Researcher: This site asks a binder to cover greasy side chains on a β-sheet while also satisfying the polar groups of a neighbouring loop. The target is an MmcQ/YjbR family DNA-binding protein from Actinomadura.

Its sequence is: MGVSWAAAASMSPEISRRPVAAQIEREFSGVVAWYGTVTQAWWAMVRVRGKYLLVEAKGPSELREAIVTARGWTWPA

The starting design, a helical minibinder of 94 residues, is: SKEYLRMLANLAEDYRKELKKKGVPEKKAKAQLARQVRLITAAVAWTAYQKGEPADLMDNIVRDFKEAIKTAKSLEEMVEKVKEVIDKYVDRLQ

Modeller: Helices 2 and 3 of the binder face that site. All structures and binding outcomes here are computed estimates, and none has been measured.

Researcher: What happens to predicted affinity with Val62Arg, in the binder's helix 3?

Modeller: It falls sharply. Valine sits against the target's Trp43 and Leu54, whereas the arginine candidate has no reliable bound position. A long, charged side chain probably cannot be accommodated in that hydrophobic patch. Valine stays.

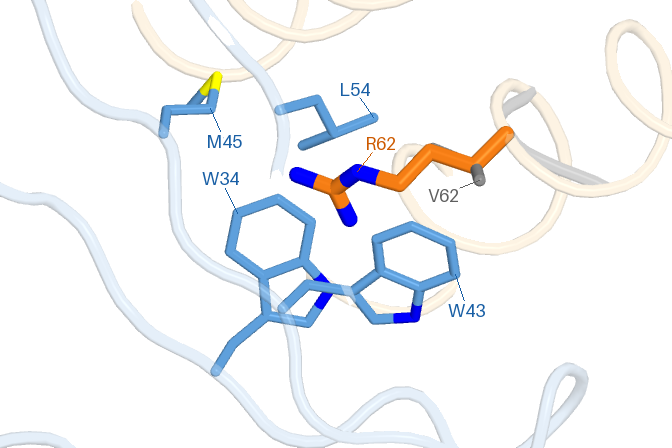
Val62Arg laid onto the earlier design's pose, with the old side chain gray, the new one orange, and target Trp34, Trp43, Met45 and Leu54 blue. Throughout, dashed lines are the polar contacts of just the one model drawn; the description keeps to bonds found in a majority of the models.

Researcher: Is Tyr49Phe, in helix 2, predicted to bind more strongly?

Modeller: No, it appears comparable. Both rings rest on the target's Val32 and Met45, which suggests that the hydroxyl adds little. The starting design remains the running best.

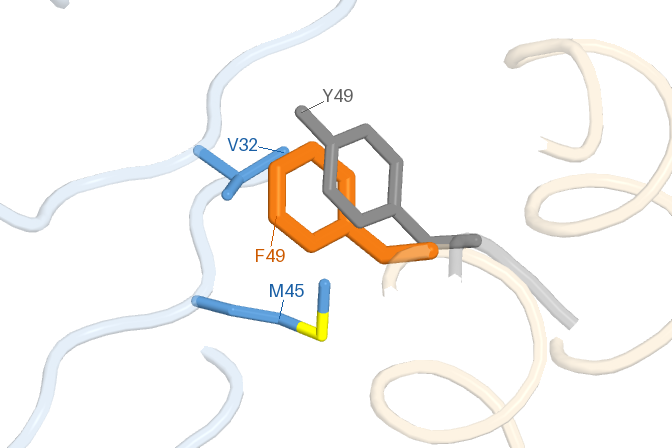
Tyr49Phe beside target Val32 and Met45.

Researcher: I need a binder at least as good as the running best. Does Ala43Gln, in helix 2, clear that bar?

Modeller: Yes, it is predicted to surpass it. Alanine makes no consistent contact, while glutamine reaches the backbone of the target's Tyr52 and forms a hydrogen bond. A polar side chain may suit this stretch of strand better than a methyl group. Gln43 is carried forward.

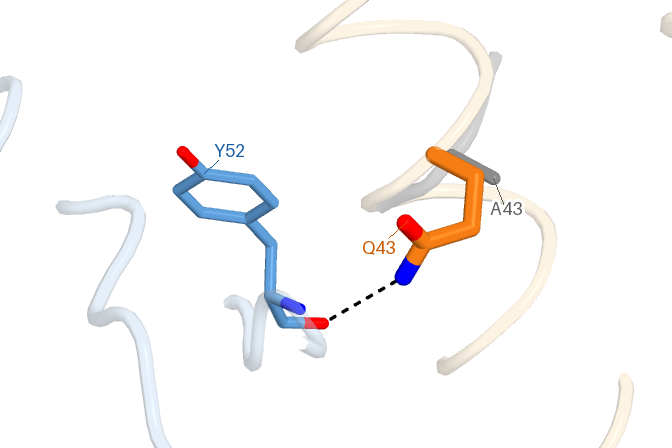
Ala43Gln beside target Tyr52.

Researcher: Describe the effect of pairing Arg35Met in helix 2 with Asp59Asn in helix 3.

Modeller: Predicted affinity drops steeply, and neither change is kept. The binder's Arg35 has no regular partner. Its Asp59, however, nestles against the target's Gly36, Val38 and Thr39, hydrogen bonding to the backbone of Thr37, Val38 and Thr39 and to the Thr39 side chain. The candidate yields no convincing complex. Asparagine replaces an accepting oxygen with a donor and removes the charge, which could disrupt that network, though the pair leaves the blame unsettled.

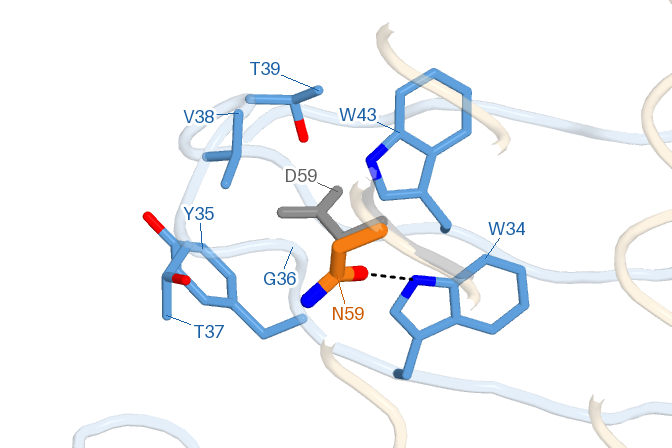
Asp59Asn with target Trp34 through Thr39, and Trp43.

Researcher: Should Ala42Leu, in helix 2, give tighter binding?

Modeller: No, the prediction is weaker binding. Alanine touches the target's Tyr52 and Leu53, and leucine adds Met45 and Leu54. Elsewhere, though, the binder's Gln43 loses its hydrogen bond and its Val62 leaves target Leu54. The extra bulk may prop the helices away from the sheet, so a local gain costs the wider fit. Alanine stays.

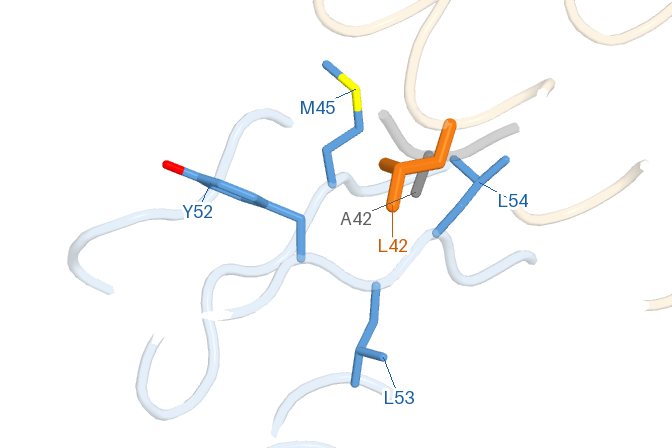
Ala42Leu among target Met45, Tyr52, Leu53 and Leu54.

Researcher: Does Arg35Phe at least equal the running best?

Modeller: Yes, it matches it in predicted affinity, but is not adopted. Phenylalanine reaches the target's Trp73 and Trp75, which arginine does not engage. Meanwhile the binder's Ala42 loses target Leu53, and its Gln43 loses the bond to target Tyr52. The gains and losses may cancel, or none may matter much.

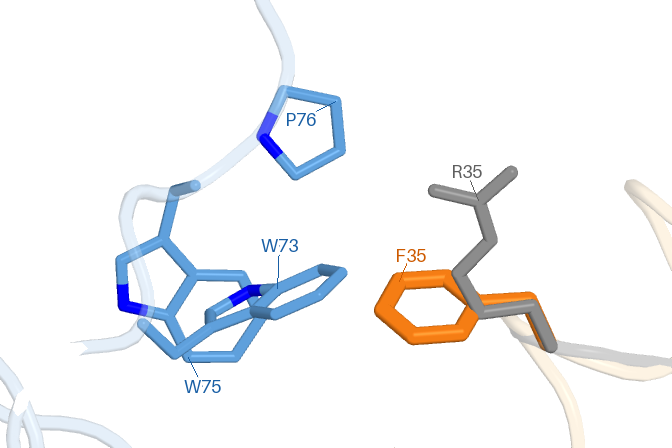
Arg35Phe near target Trp73, Trp75 and Pro76.

Researcher: How does predicted affinity respond to Arg63Val, in helix 3?

Modeller: It falls a long way, so arginine stays. Both residues touch Val38 in the target's loop, and the contacts do not explain the loss. One possibility is that valine, branched at its β-carbon, suits a helix less well than arginine.

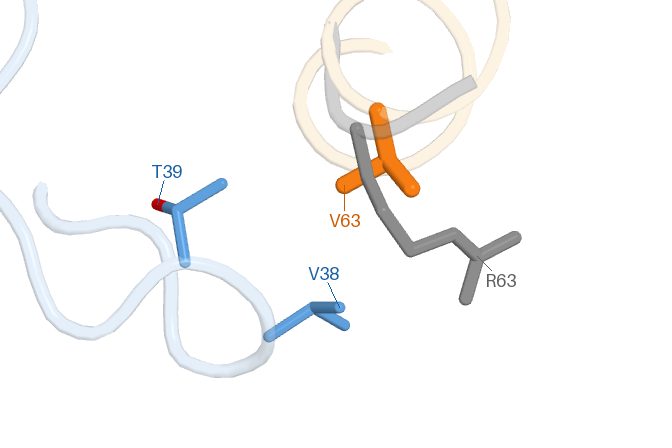
Arg63Val beside target Val38 and Thr39.

Researcher: Is Arg35Tyr together with Arg63Glu expected to bind more strongly?

Modeller: No, it is expected to bind more weakly. Tyrosine picks up the target's Trp75, glutamate keeps target Val38 and adds Thr39, and the binder's Trp46 gains a hydrogen bond to target Tyr52. Those additions do not account for a decline. Losing Arg63 is a plausible cause, but the two changes are not separated, and both are dropped.

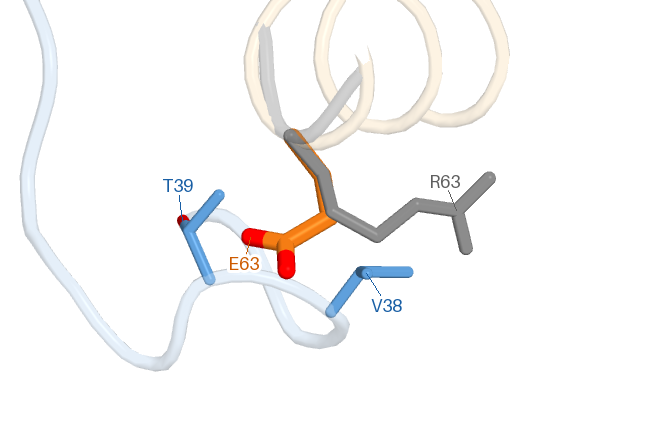
Arg63Glu beside target Val38 and Thr39.

Researcher: Does Trp46Met, in helix 2, meet the standard of the running best?

Modeller: Yes, and its modelled binding is stronger. Methionine covers the same target residues as tryptophan, namely Val32, Met45 and Tyr52, and the binder's neighbouring Ala45 now meets target Met45. A slimmer, flexible side chain may let the helix settle more comfortably than the rigid indole does. Met46 joins Gln43 in the running best.

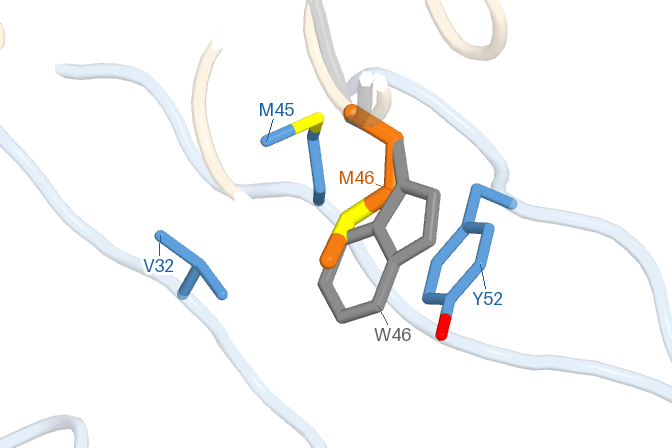
Trp46Met among target Val32, Met45 and Tyr52.

Researcher: What does Asp59Ala do to predicted affinity?

Modeller: It lowers it drastically, and no dependable binding arrangement emerges. A methyl group cannot make any of aspartate's hydrogen bonds to the target's Thr37 to Thr39 loop. This change comes alone, so it supports the idea that the carboxylate anchors the binder. Aspartate is retained.

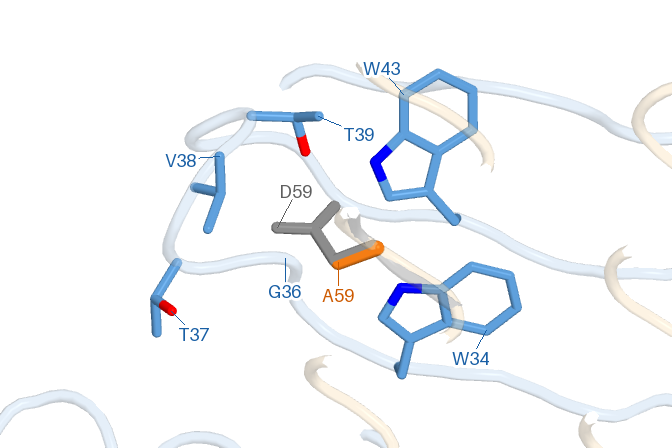
Asp59Ala laid onto the earlier design's pose, with target Trp34, Gly36 through Thr39, and Trp43.

Researcher: Is binding predicted to improve with Met46Tyr plus Ala55Val, the latter in helix 3?

Modeller: No, it looks much the same. Tyrosine keeps the target's Met45 and Tyr52 and hydrogen bonds to the latter, but gives up Val32, and the binder's Ala45 loses target Met45. At position 55, valine leans on target Trp34 as alanine does. Either change could mask the other's effect, and neither is carried forward.

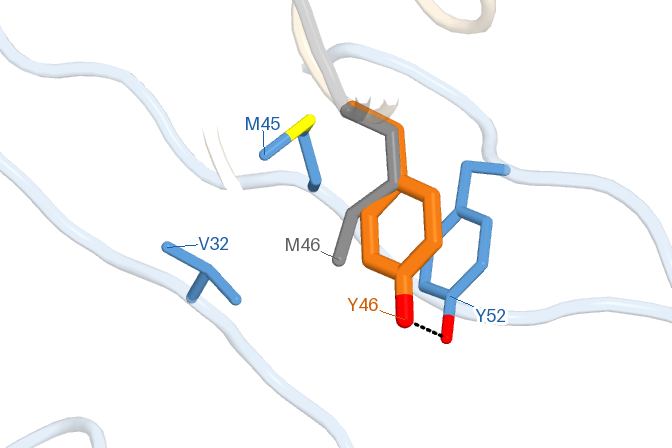
Met46Tyr with target Val32, Met45 and Tyr52.

Researcher: Does Val62Ile hold its own against the running best?

Modeller: No, its predicted binding falls short. Isoleucine retains the target's Trp43 and Leu54 and also reaches Trp34, but the binder's Ala45 comes off target Met45. Valine seems to fill this space already, so even one more carbon may shift the binder. Valine stays.

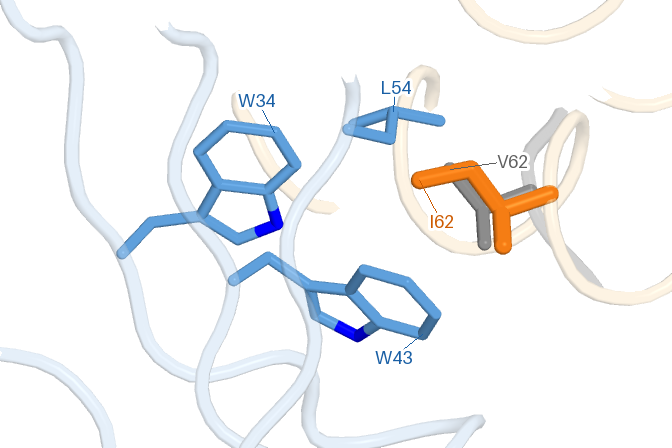
Val62Ile among target Trp34, Trp43 and Leu54.

Researcher: Describe the result of Leu11Glu in helix 1 combined with Tyr49His.

Modeller: Predicted affinity rises, and both changes enter the running best. Position 11 has no lasting target contact with either residue. Histidine touches the target's Val32, as tyrosine does by this stage, and the binder's Met58 now reaches Val32 too. The smaller ring may make room for it, or glutamate may benefit the binder's own fold. Neither change can take the credit alone.

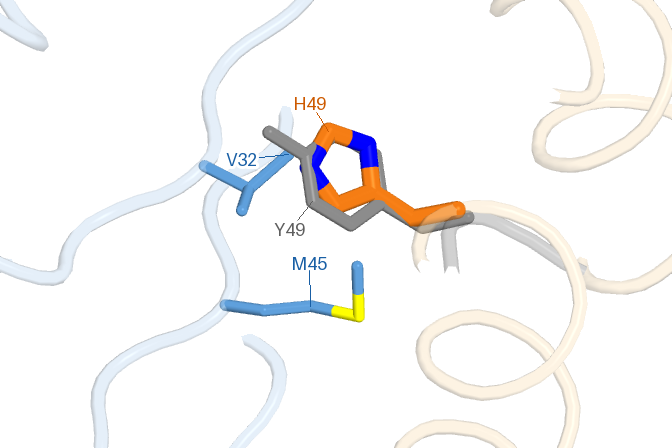
Tyr49His near target Val32 and Met45.

Researcher: Is the Met46Val candidate predicted to bind more tightly?

Modeller: No, it is predicted to bind more weakly. Valine still touches the target's Met45 and Tyr52 but misses Val32, and the binder's Ala42 loses target Leu53. The tyrosine candidate also misses Val32 without a net penalty, so that contact may not be the whole story. Valine's short, branched shape probably fills the space poorly. Methionine stays.

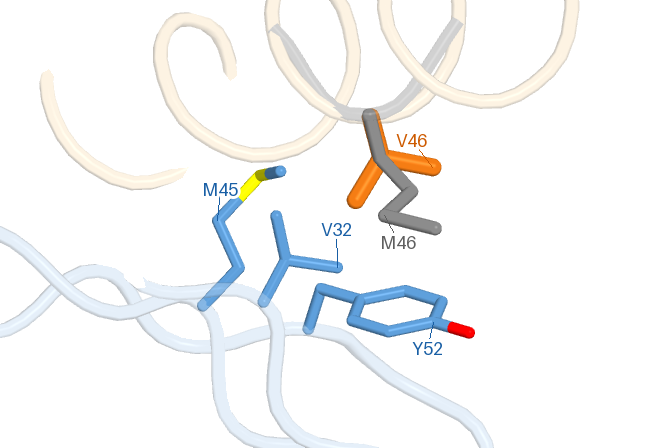
Met46Val with target Val32, Met45 and Tyr52.

Researcher: Would Arg63Ile give me a binder at least as good as the running best?

Modeller: No, it falls far short in the prediction and is discarded. Isoleucine keeps the target's Val38 and adds Thr39, but the binder's Met58 loses target Val32 and its Lys66 loses target Trp43. Both β-branched replacements fare worse than the candidate containing glutamate, which hints that shape or helix preference matters here, beyond any role of charge.

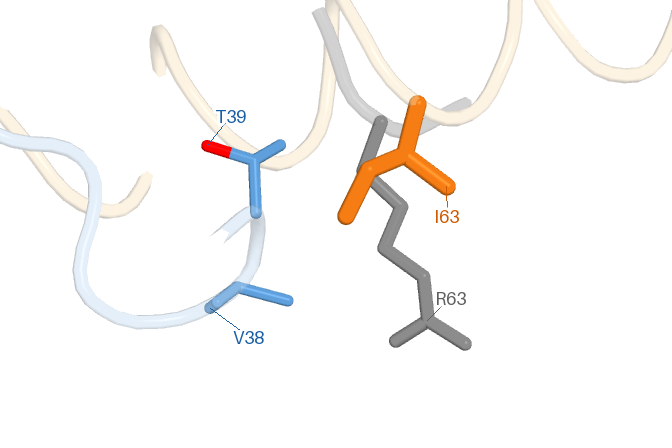
Arg63Ile beside target Val38 and Thr39.

Researcher: What is the effect of Leu57Tyr, in helix 3?

Modeller: Predicted affinity holds steady. Neither side chain consistently meets the target, so the added ring presumably has nothing to work on. Leucine stays.

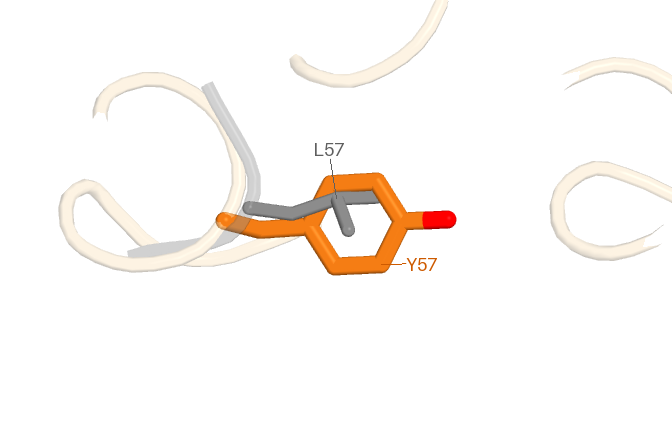
Leu57Tyr, with no target residue close enough to be drawn.

Researcher: Is Gln43Asp expected to strengthen binding?

Modeller: No, predicted binding is comparable, and glutamine stays. The shorter aspartate only grazes the target's Tyr52, without the backbone hydrogen bond. The binder's Leu39 gains target Trp75, while its Ala42 loses target Leu53. That hydrogen bond therefore looks dispensable: polarity at this position may be enough, or the new packing may compensate.

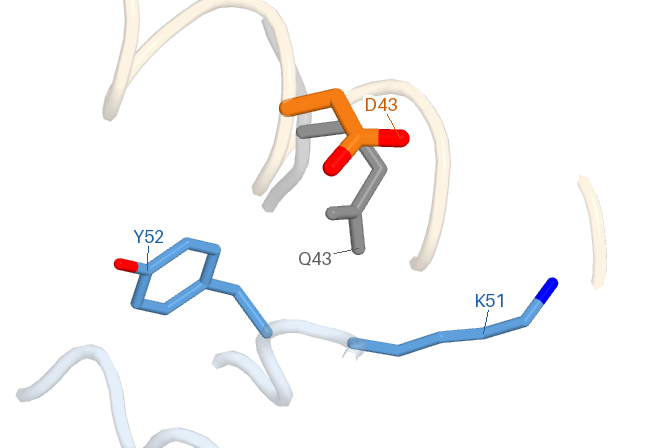
Gln43Asp near target Lys51 and Tyr52.

Researcher: Which design comes out best overall?

Modeller: The one carrying Leu11Glu, Ala43Gln, Trp46Met and Tyr49His. It is predicted to bind far better than the starting design, and its interface is modelled with confidence.

Its sequence is: SKEYLRMLANEAEDYRKELKKKGVPEKKAKAQLARQVRLITAQVAMTAHQKGEPADLMDNIVRDFKEAIKTAKSLEEMVEKVKEVIDKYVDRLQ

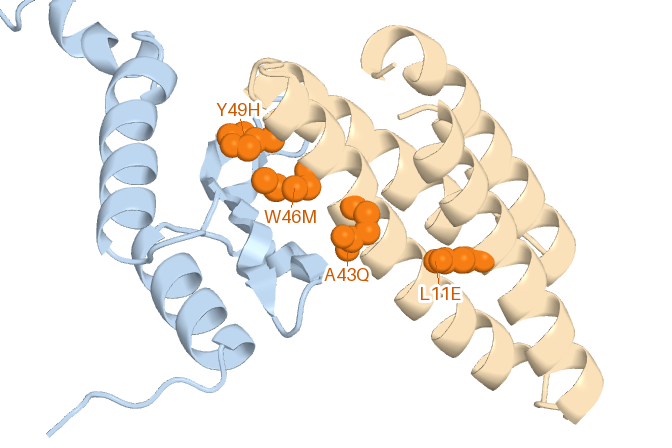
The final complex, with the target pale blue, the binder pale orange and the side chains that differ from the start as orange spheres.

Researcher: What does this target want from a binder?

Modeller: On helix 3, the predictions favor aspartate at 59 to hydrogen bond with the target's Thr37 to Thr39 loop, a compact valine at 62 against target Trp43 and Leu54, and arginine at 63 beside target Val38. The binder's Met58 covers target Val32 and Trp34, and its Lys66 forms a salt bridge with target Glu56, although no candidate varies either position.

On helix 2, they favor a small alanine at 42 against the target's Tyr52 to Leu54 strand, a polar residue at 43, and a long, flexible methionine at 46 across target Val32, Met45 and Tyr52. Position 49 accepts several rings, with histidine favored in company with the binder's Glu11.

They argue against removing the carboxylate at 59, adding bulk at 42 or 62, putting arginine into the hydrophobic patch, or placing β-branched residues at 46 or 63. Above all, they favor side chains that let both helices sit on the target together, since extra contacts at one position often come with losses at another.